The target is the lactose/cellobiose-specific IIB subunit of a phosphotransferase system from the Terrabacteria group.

Target sequence: MKILAVCGSGLGSSFMVEMNIKNVLKEIGAAGVEVDHSDLGGATPGAADLFIAGRDIAMGMTHLKGVVELENLLDKKELKEKLEEALRKRNVI

Starting minibinder: SRREEDIRRLREFIRALRNVLDELEREGDGDETRRHRRQGEFLLDQAQRYLRSLENGDDAAFDAVRDFLA

Predicted complex (target, then binder):
């Protein structure tokens, strides 16, 4: 299972989203999940099983499956709720 | 205003980053944790420098802040 955080080119946003995803995975006990980050250009079919993106970036990802859209990339509670749902649907947790 | 929004977003980022660094401090001494701590500290320093520039009225910093938070 691979999760790709899809951000703008910003170093700050990319780091924070990746760290928050890793922390949430630890909190919910999801093992064996690989996390990486990319800009929109790297978000291609087959690049990951699940894509995490903010609203503006997700507008460019309508051709992909498994896109989880966040209203606030810094909101760990939102991330946890949406990520748990997506992983449960895929029988990862 | 746009300036006030950028400053607010940057302050929110700084607070969230400090929380991440606090969590990393509690995780011990693994190589990956040390790399993330160094990266986070670098980004915090950058964010604080940007904040000071915007607070001092340096409008040239807007594009850099938006790129950083993009």
């Amino acid at each position: 299972m691979k999760i790709l955080a899809v951000c703008g080119s910003g170093l700050g946003s990319s780091f924070m989203v990746e760290m928050n995803i890793k922390n949430v995975l630890k909190e919910i006990g999801a093992a064996g999940v690989e996390v990486d980050h990319s800009d929109l250009g790297g978000a291609t079919p087959g690049a990951a099983d699940l894509f995490i993106a903010g609203r503006d970036i997700a507008m460019g990802m309508t051709h992909l499956k498994g896109v989880v859209e966040l209203e606030n990339l810094l909101d760990k509670k939102e991330l946890k709720e949406k990520l748990e749902e997506a992983l449960r649907k895929r029988n990862v947790i | 205003s746009r300036r006030e929004e950028d400053i607010r977003r940057l302050r929110e980022f700084i607070r969230a980053l400090r929380n991440v660094l606090d969590e990393l401090e509690r995780e011990g001494d693994g190589d990956e944790t040390r790399r993330h701590r160094r990266q986070g500290e670098f980004l915090l320093d950058q964010a604080q420098r940007y904040l000071r520039s915007l607070e001092n009225g340096d409008d040239a910093a807007f594009d850099a802040v938006r790129d950083f938070l993009a």

All structures and outcomes here are computed predictions, not measurements, and real binding may differ.

Problem: What happens when the binder takes lysine in place of Glu12, methionine in place of Val20 and glutamate in place of His36? On helix 1, Glu12 contacts target Asn72 and Leu74, and Val20 target Met16 and Met19; His36, on helix 2, also meets Met19.

Solution: Predicted affinity is about the same, so the starting design remains the reference. Lys12 loses steady contact, Met20 adds target Asn20, and Glu36 pairs with target Lys22. Gains and losses may cancel.

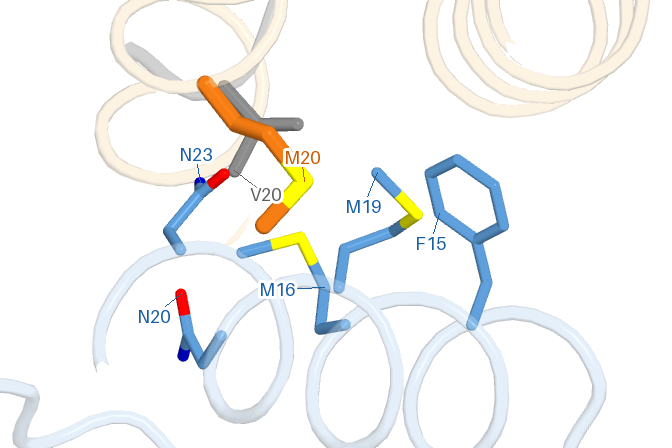
Methionine (orange) in place of Val20 (gray), with target Met16, Met19 and Asn20 (blue). Only one of the repeated predictions is pictured each time, with dashes for its possible hydrogen bonds; the text counts only contacts that most of the models share.

Problem: What about phenylalanine in place of Ala16, tryptophan in place of Val20 and tyrosine in place of Glu32? Ala16 grazes target Met16 and Leu74, Val20 meets target Met16 and Met19, and Glu32 forms a salt bridge with target Lys22.

Solution: The mutations are predicted to destabilize the complex greatly. No reliable pose emerges; crowding by the rings and the lost charge are possible causes.

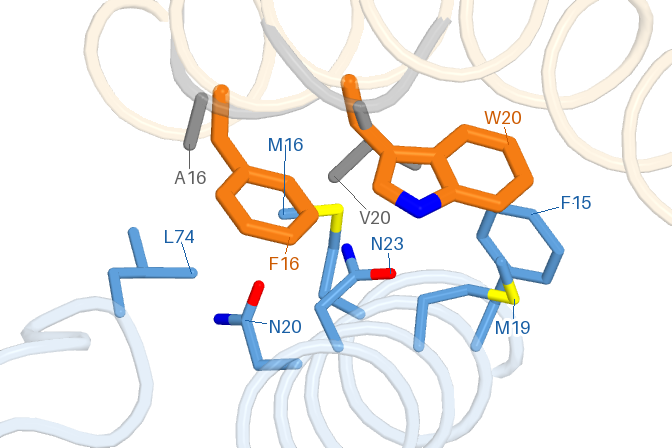
Trp20 and Phe16 overlaid on the reference pose, near target Met16, Met19 and Leu74.

Problem: How does helix 2 respond to phenylalanine in place of Gln39, isoleucine in place of Gly40 and glutamine in place of Leu43? All three originals touch target Phe15, Gly40 only faintly, and Leu43 also reaches target Leu11.

Solution: Predicted affinity is far lower, and the binder's placement becomes uncertain. Added bulk and a polar group may suit this hydrophobic patch poorly.

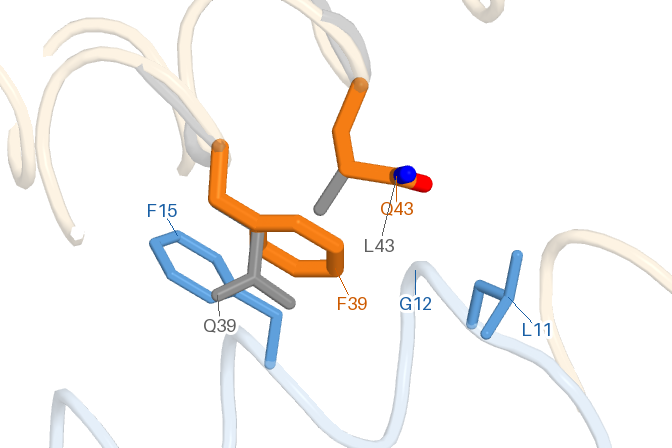
Phe39 and Gln43 overlaid on the reference pose, near target Leu11 and Phe15.

Problem: What follows from tryptophan in place of Glu23, methionine in place of Gln39 and arginine in place of Asn56? Glu23 hydrogen-bonds to target Asn23 and pairs with target Lys76, Gln39 rests on target Phe15, and Asn56 has no steady partner.

Solution: The set is predicted to stabilize the complex greatly and becomes the reference. Trp23 lies against target Lys22 and Asn23, Met39 keeps target Phe15, and Arg56 stays free. The broad indole and the less polar methionine may both bury more nonpolar surface, though neither is tested alone.

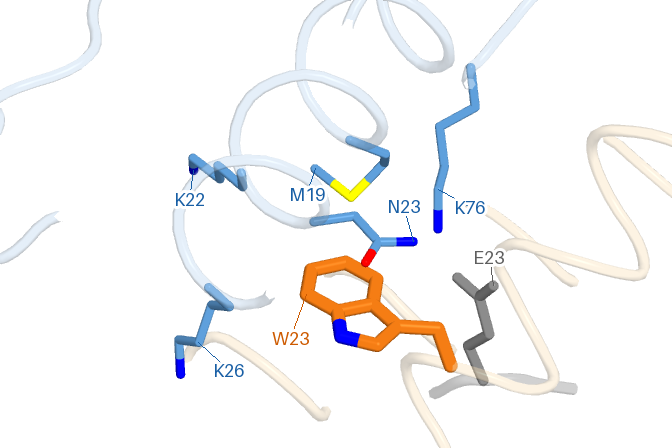
Tryptophan in place of Glu23, with target Lys22, Asn23 and Lys76.

Problem: What comes of aspartate in place of Glu12, isoleucine in place of Phe13, phenylalanine in place of Leu24 and methionine in place of Phe68? Their target partners include Asn72, Met16, Met19 and Gly12, respectively.

Solution: The modelled interface deteriorates severely. Without a dependable pose, contacts cannot identify the cause.

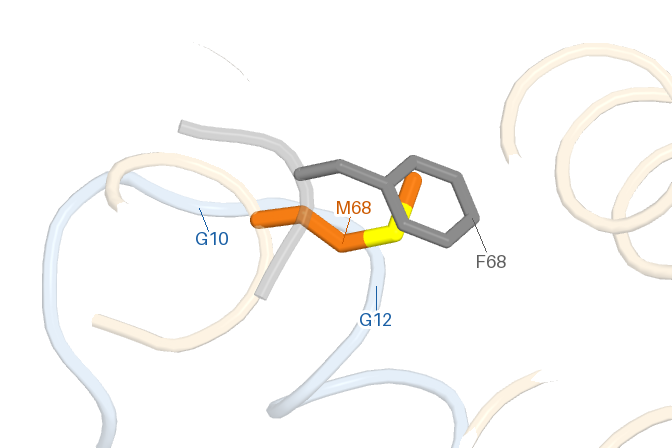
Methionine in place of Phe68, with target Gly10 and Gly12.

Problem: How does the binder fare with alanine in place of Leu17, asparagine in place of His36, valine in place of Leu43 and alanine in place of Ser53? Leu17 touches target Phe15 and Met16, His36 target Met19, Leu43 target Leu11 and Phe15, and Ser53 nothing steadily.

Solution: Predicted affinity holds level, and the reference stays. Ala17 only brushes target Met16, while Asn36 and Val43 retain their partners. Binder Phe42 now reaches target Leu11, perhaps compensating.

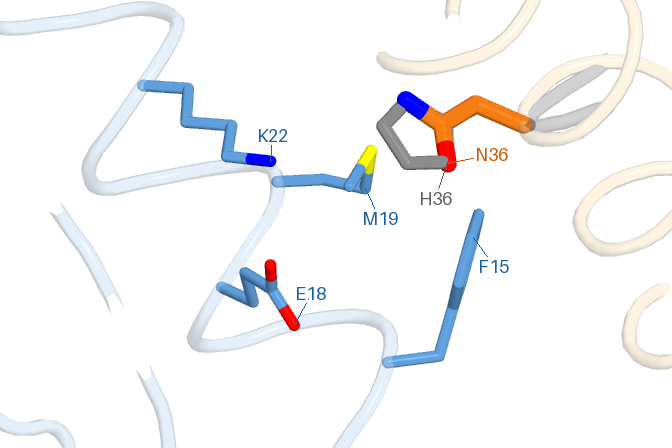
Asparagine in place of His36, with target Met19 and Lys22.

Problem: What about leucine in place of Ala16, tyrosine in place of Trp23, glycine in place of Leu24 and isoleucine in place of Leu69? Ala16 skims target Met16 and Leu74, Trp23 covers target Lys22 and Asn23, Leu24 meets target Met19, and Leu69's backbone bonds to target Ser13.

Solution: Predicted affinity is much lower. Leu16 gains packing against target Met16, but Tyr23 keeps only target Asn23, and Gly24 and binder Glu12 disengage. Glycine probably costs both packing and helix stability.

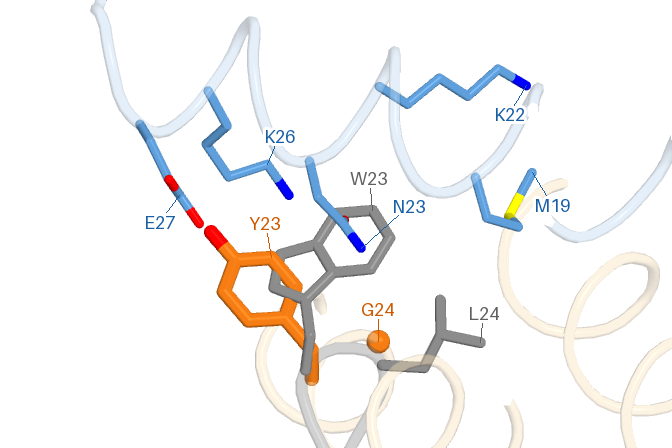
Tyr23 and Gly24 mutations, with target Met19, Lys22 and Asn23.

Problem: What results from leucine in place of Glu12, phenylalanine in place of Leu24, tryptophan in place of Glu32 and isoleucine in place of Gly40? Their respective target partners include Asn72, Met19, Lys22 and, lightly, Phe15.

Solution: The set is predicted to destabilize the complex strongly, leaving no trustworthy pose. Phe24 and Ile40 each accompany this outcome in an earlier round, suggesting limited room at those positions.

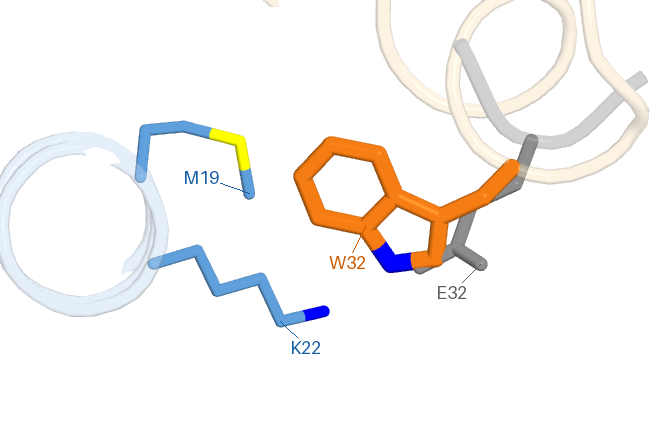
Tryptophan in place of Glu32, with target Met19 and Lys22.

Problem: What changes with methionine in place of Leu17, aspartate in place of Glu27, arginine in place of Met39 and proline in place of Asp67? Leu17 and Met39 share target Phe15, Glu27 leans on and pairs with target Lys26, and Asp67 grazes target Gly10 and Leu11.

Solution: The modelled interface deteriorates. Met17 and Arg39 keep their partners, Asp27 retains only the salt bridge, and new contacts appear elsewhere. Contacts explain little here, though a charge beside target Phe15 or proline in helix 3 could be costly.

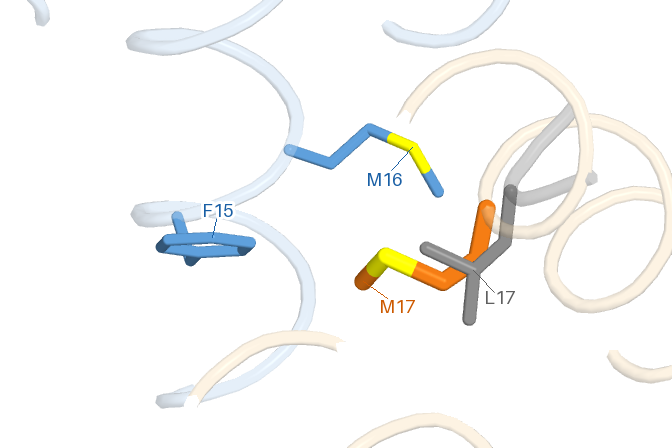
Methionine in place of Leu17, with target Phe15 and Met16.

Problem: What do we expect from serine in place of Ala16, isoleucine in place of Leu17, tyrosine in place of Trp23 and phenylalanine in place of His36? The first two sit by target Met16, Trp23 on target Lys22 and Asn23, and His36 on target Met19.

Solution: Predicted affinity is far lower. Yet all four keep their partners, and Phe36 adds target Phe15 and Lys22, so the contacts leave this result unexplained.

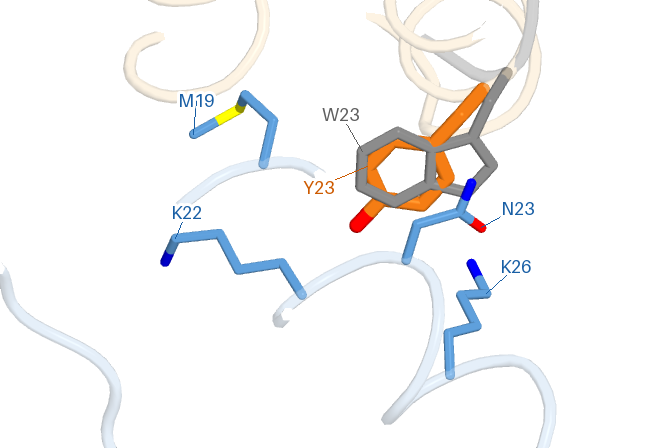
Tyrosine in place of Trp23, with target Lys22 and Asn23.

Problem: What happens with methionine in place of Arg2, glutamate in place of Asn19, asparagine in place of Asp67 and serine in place of Ala70? The first two lack steady partners; the others brush the target loop around Gly10.

Solution: Predicted affinity is higher, and this design becomes the reference. Asn67 hydrogen-bonds to target Ser9, and Ser70 to target Gly10 and Ser13. Binder Met2 and Glu19 remain unengaged, so small polar groups satisfying the loop are the likelier explanation.

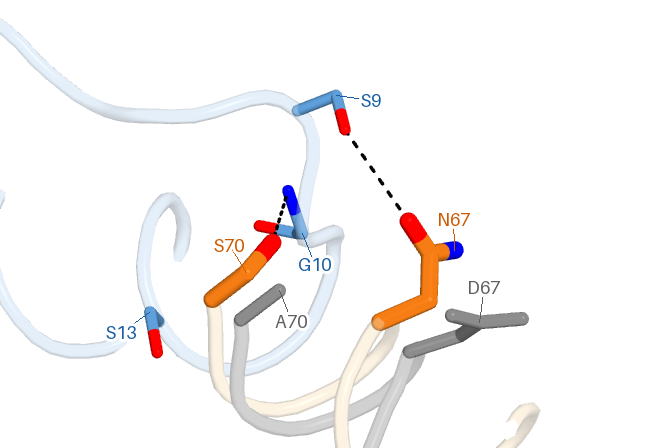
Ser70 and Asn67 mutations, with target Ser9, Gly10 and Ser13.

Problem: How about alanine in place of Leu17, arginine in place of Asp22, valine in place of Leu43 and alanine in place of Val65? Only the leucines have steady contacts, together covering target Leu11, Phe15 and Met16.

Solution: Predicted affinity is essentially unchanged, and the reference stands. Ala17 loses most of its contact and binder Ser70 drops a hydrogen bond, but binder Val20 reaches target Phe15 and binder Phe42 target Leu11. Neighbours again seem to fill in.

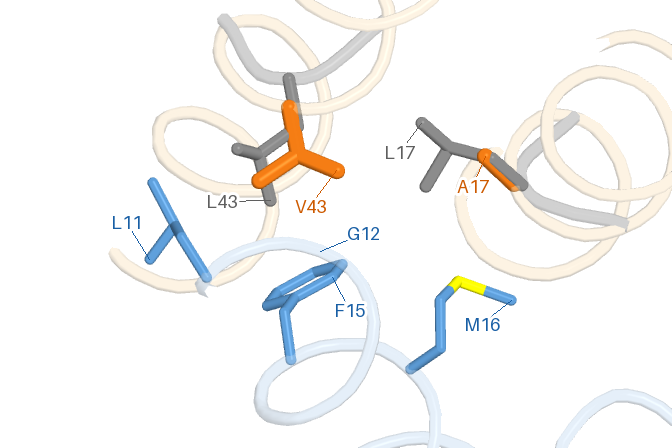
Val43 and Ala17 mutations, with target Leu11, Phe15 and Met16.

Problem: What follows from serine in place of Ala16, glutamate in place of Trp23 and proline in place of Leu43? Ala16 touches target Leu74, Trp23 target Lys22 and Asn23, and Leu43 target Leu11 and Phe15.

Solution: The modelled interface deteriorates sharply, with no convincing pose. Proline probably disrupts helix 2, and losing the indole may add to the damage.

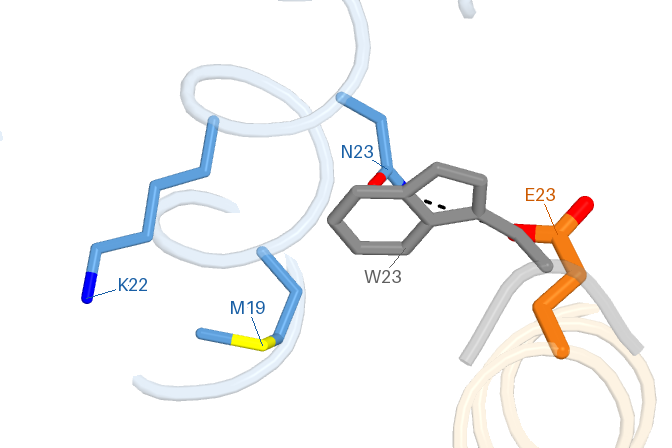
Glutamate in place of Trp23, with target Lys22 and Asn23.

Problem: What comes of tryptophan in place of Val20, glutamine in place of Trp23 and phenylalanine in place of Leu69? Val20 meets target Met16 and Met19, Trp23 target Lys22 and Asn23, and Leu69's backbone target Ser13.

Solution: These mutations are predicted to destabilize the complex greatly. Trp20 trades target Met16 for Phe15, Gln23 makes only glancing contact, and binder Ala16, Leu17 and His36 each lose a partner. The bulky Trp20 may wedge the surfaces apart.

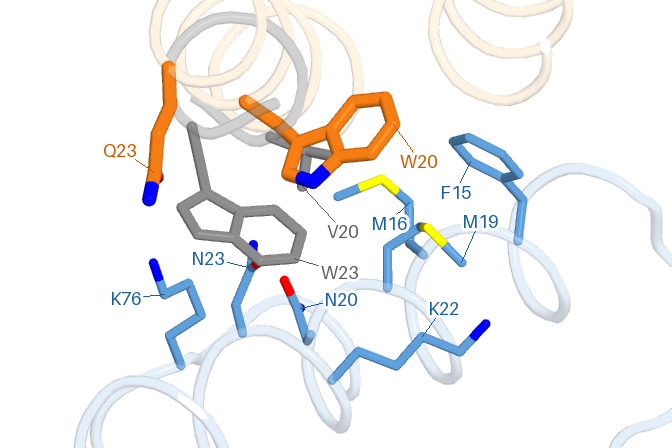
Trp20 and Gln23 mutations, with target Phe15, Met19 and Asn23.

Problem: What results from methionine in place of Leu17, lysine in place of Val20 and threonine in place of Phe68? The first two cover target Phe15, Met16 and Met19; Phe68 rests on target Gly12, with backbone bonds to it and target Ser13.

Solution: Predicted affinity is much lower, and the binder docks differently. Met17 moves to target Leu11, Lys20 bonds to target Gly10, and Thr68 detaches. The target's methionine patch probably disfavors a buried charge.

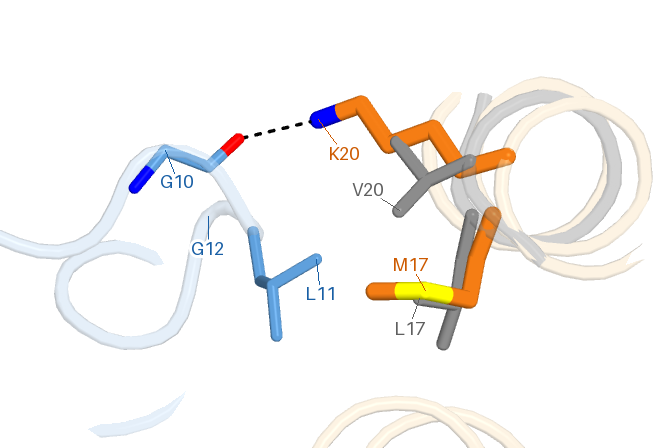
Lys20 and Met17 near target Gly10 and Leu11, with the old binder overlaid on the new pose.

Problem: What about phenylalanine in place of Leu17, leucine in place of Val20 and methionine in place of Phe68, starting from those same contacts?

Solution: The modelled interface deteriorates greatly. Leu20 keeps its partners, but Phe17 loses target Met16, Met68 loses target Gly12, and binder Glu12 no longer bonds to target Asn72. A flat ring at 68 may cover the glycine better than a flexible chain does.

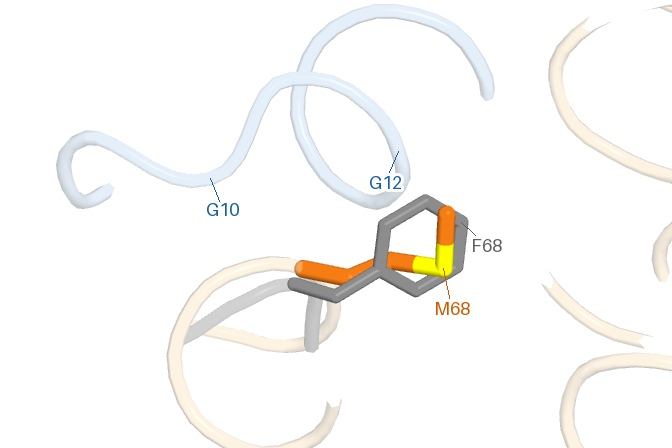
Methionine in place of Phe68, with target Gly10 and Gly12.

Problem: What changes with aspartate in place of His36, valine in place of Leu43 and alanine in place of Ser70? His36 touches target Met19 and Lys22, Leu43 target Leu11 and Phe15, and Ser70 bonds to target Gly10 and Ser13.

Solution: Predicted affinity is about level, and the reference is kept. Asp36 pairs with target Lys22 but nears the like charge of target Glu18. Ala70 exchanges hydrogen bonds for contact with target Ile57, and binder Phe42 gains a contact while binder Glu12 and Phe13 lose some. These effects may balance.

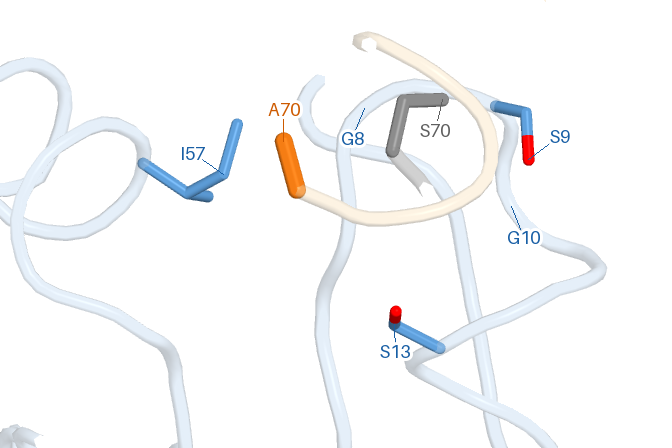
Alanine in place of Ser70, with target Gly10, Ser13 and Ile57.

The best design comes from round eleven, with far higher predicted affinity than the start. It carries Trp23, Met39 and Arg56 from round four, plus Met2, Glu19, Asn67 and Ser70.

Final sequence: SMREEDIRRLREFIRALREVLDWLEREGDGDETRRHRRMGEFLLDQAQRYLRSLERGDDAAFDAVRNFLS

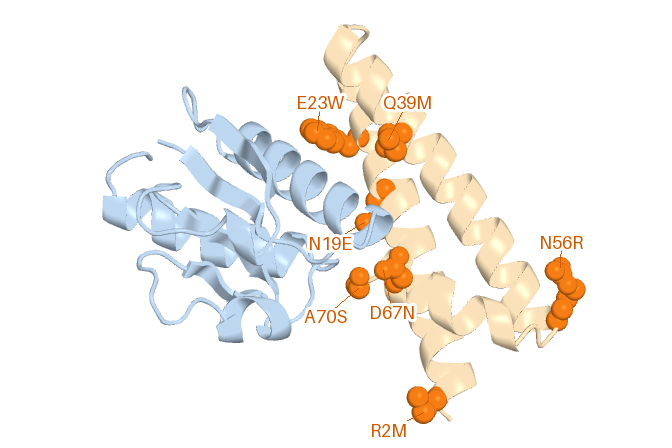
The final complex, with the target pale blue, the binder pale orange and mutated side chains as orange spheres.

The predictions favor a hydrophobic face over target Leu11, Phe15, Met16 and Met19, supplied by binder Phe13, Leu17, Val20, Leu24, Met39 and Leu43. At its edge they favor binder Trp23 across target Lys22 and Asn23, with acidic residues at binder positions 27 and 32 facing target Lys26 and Lys22. At the binder's tail, they prefer Phe68 over target Gly12, and small polar residues at 67 and 70 for the adjoining target loop, although Ser70 appears dispensable. Binder positions 17 and 43 tolerate smaller nonpolar residues, and 36 accepts several polar ones.

Because mutations always come in groups, the cautions are inferences. In the binder, the predictions disfavor large rings at 20 and 24, glycine at 24, bulk at 40, positive charge at 20 or 39, proline within helices, and the loss of Trp23 or Phe68.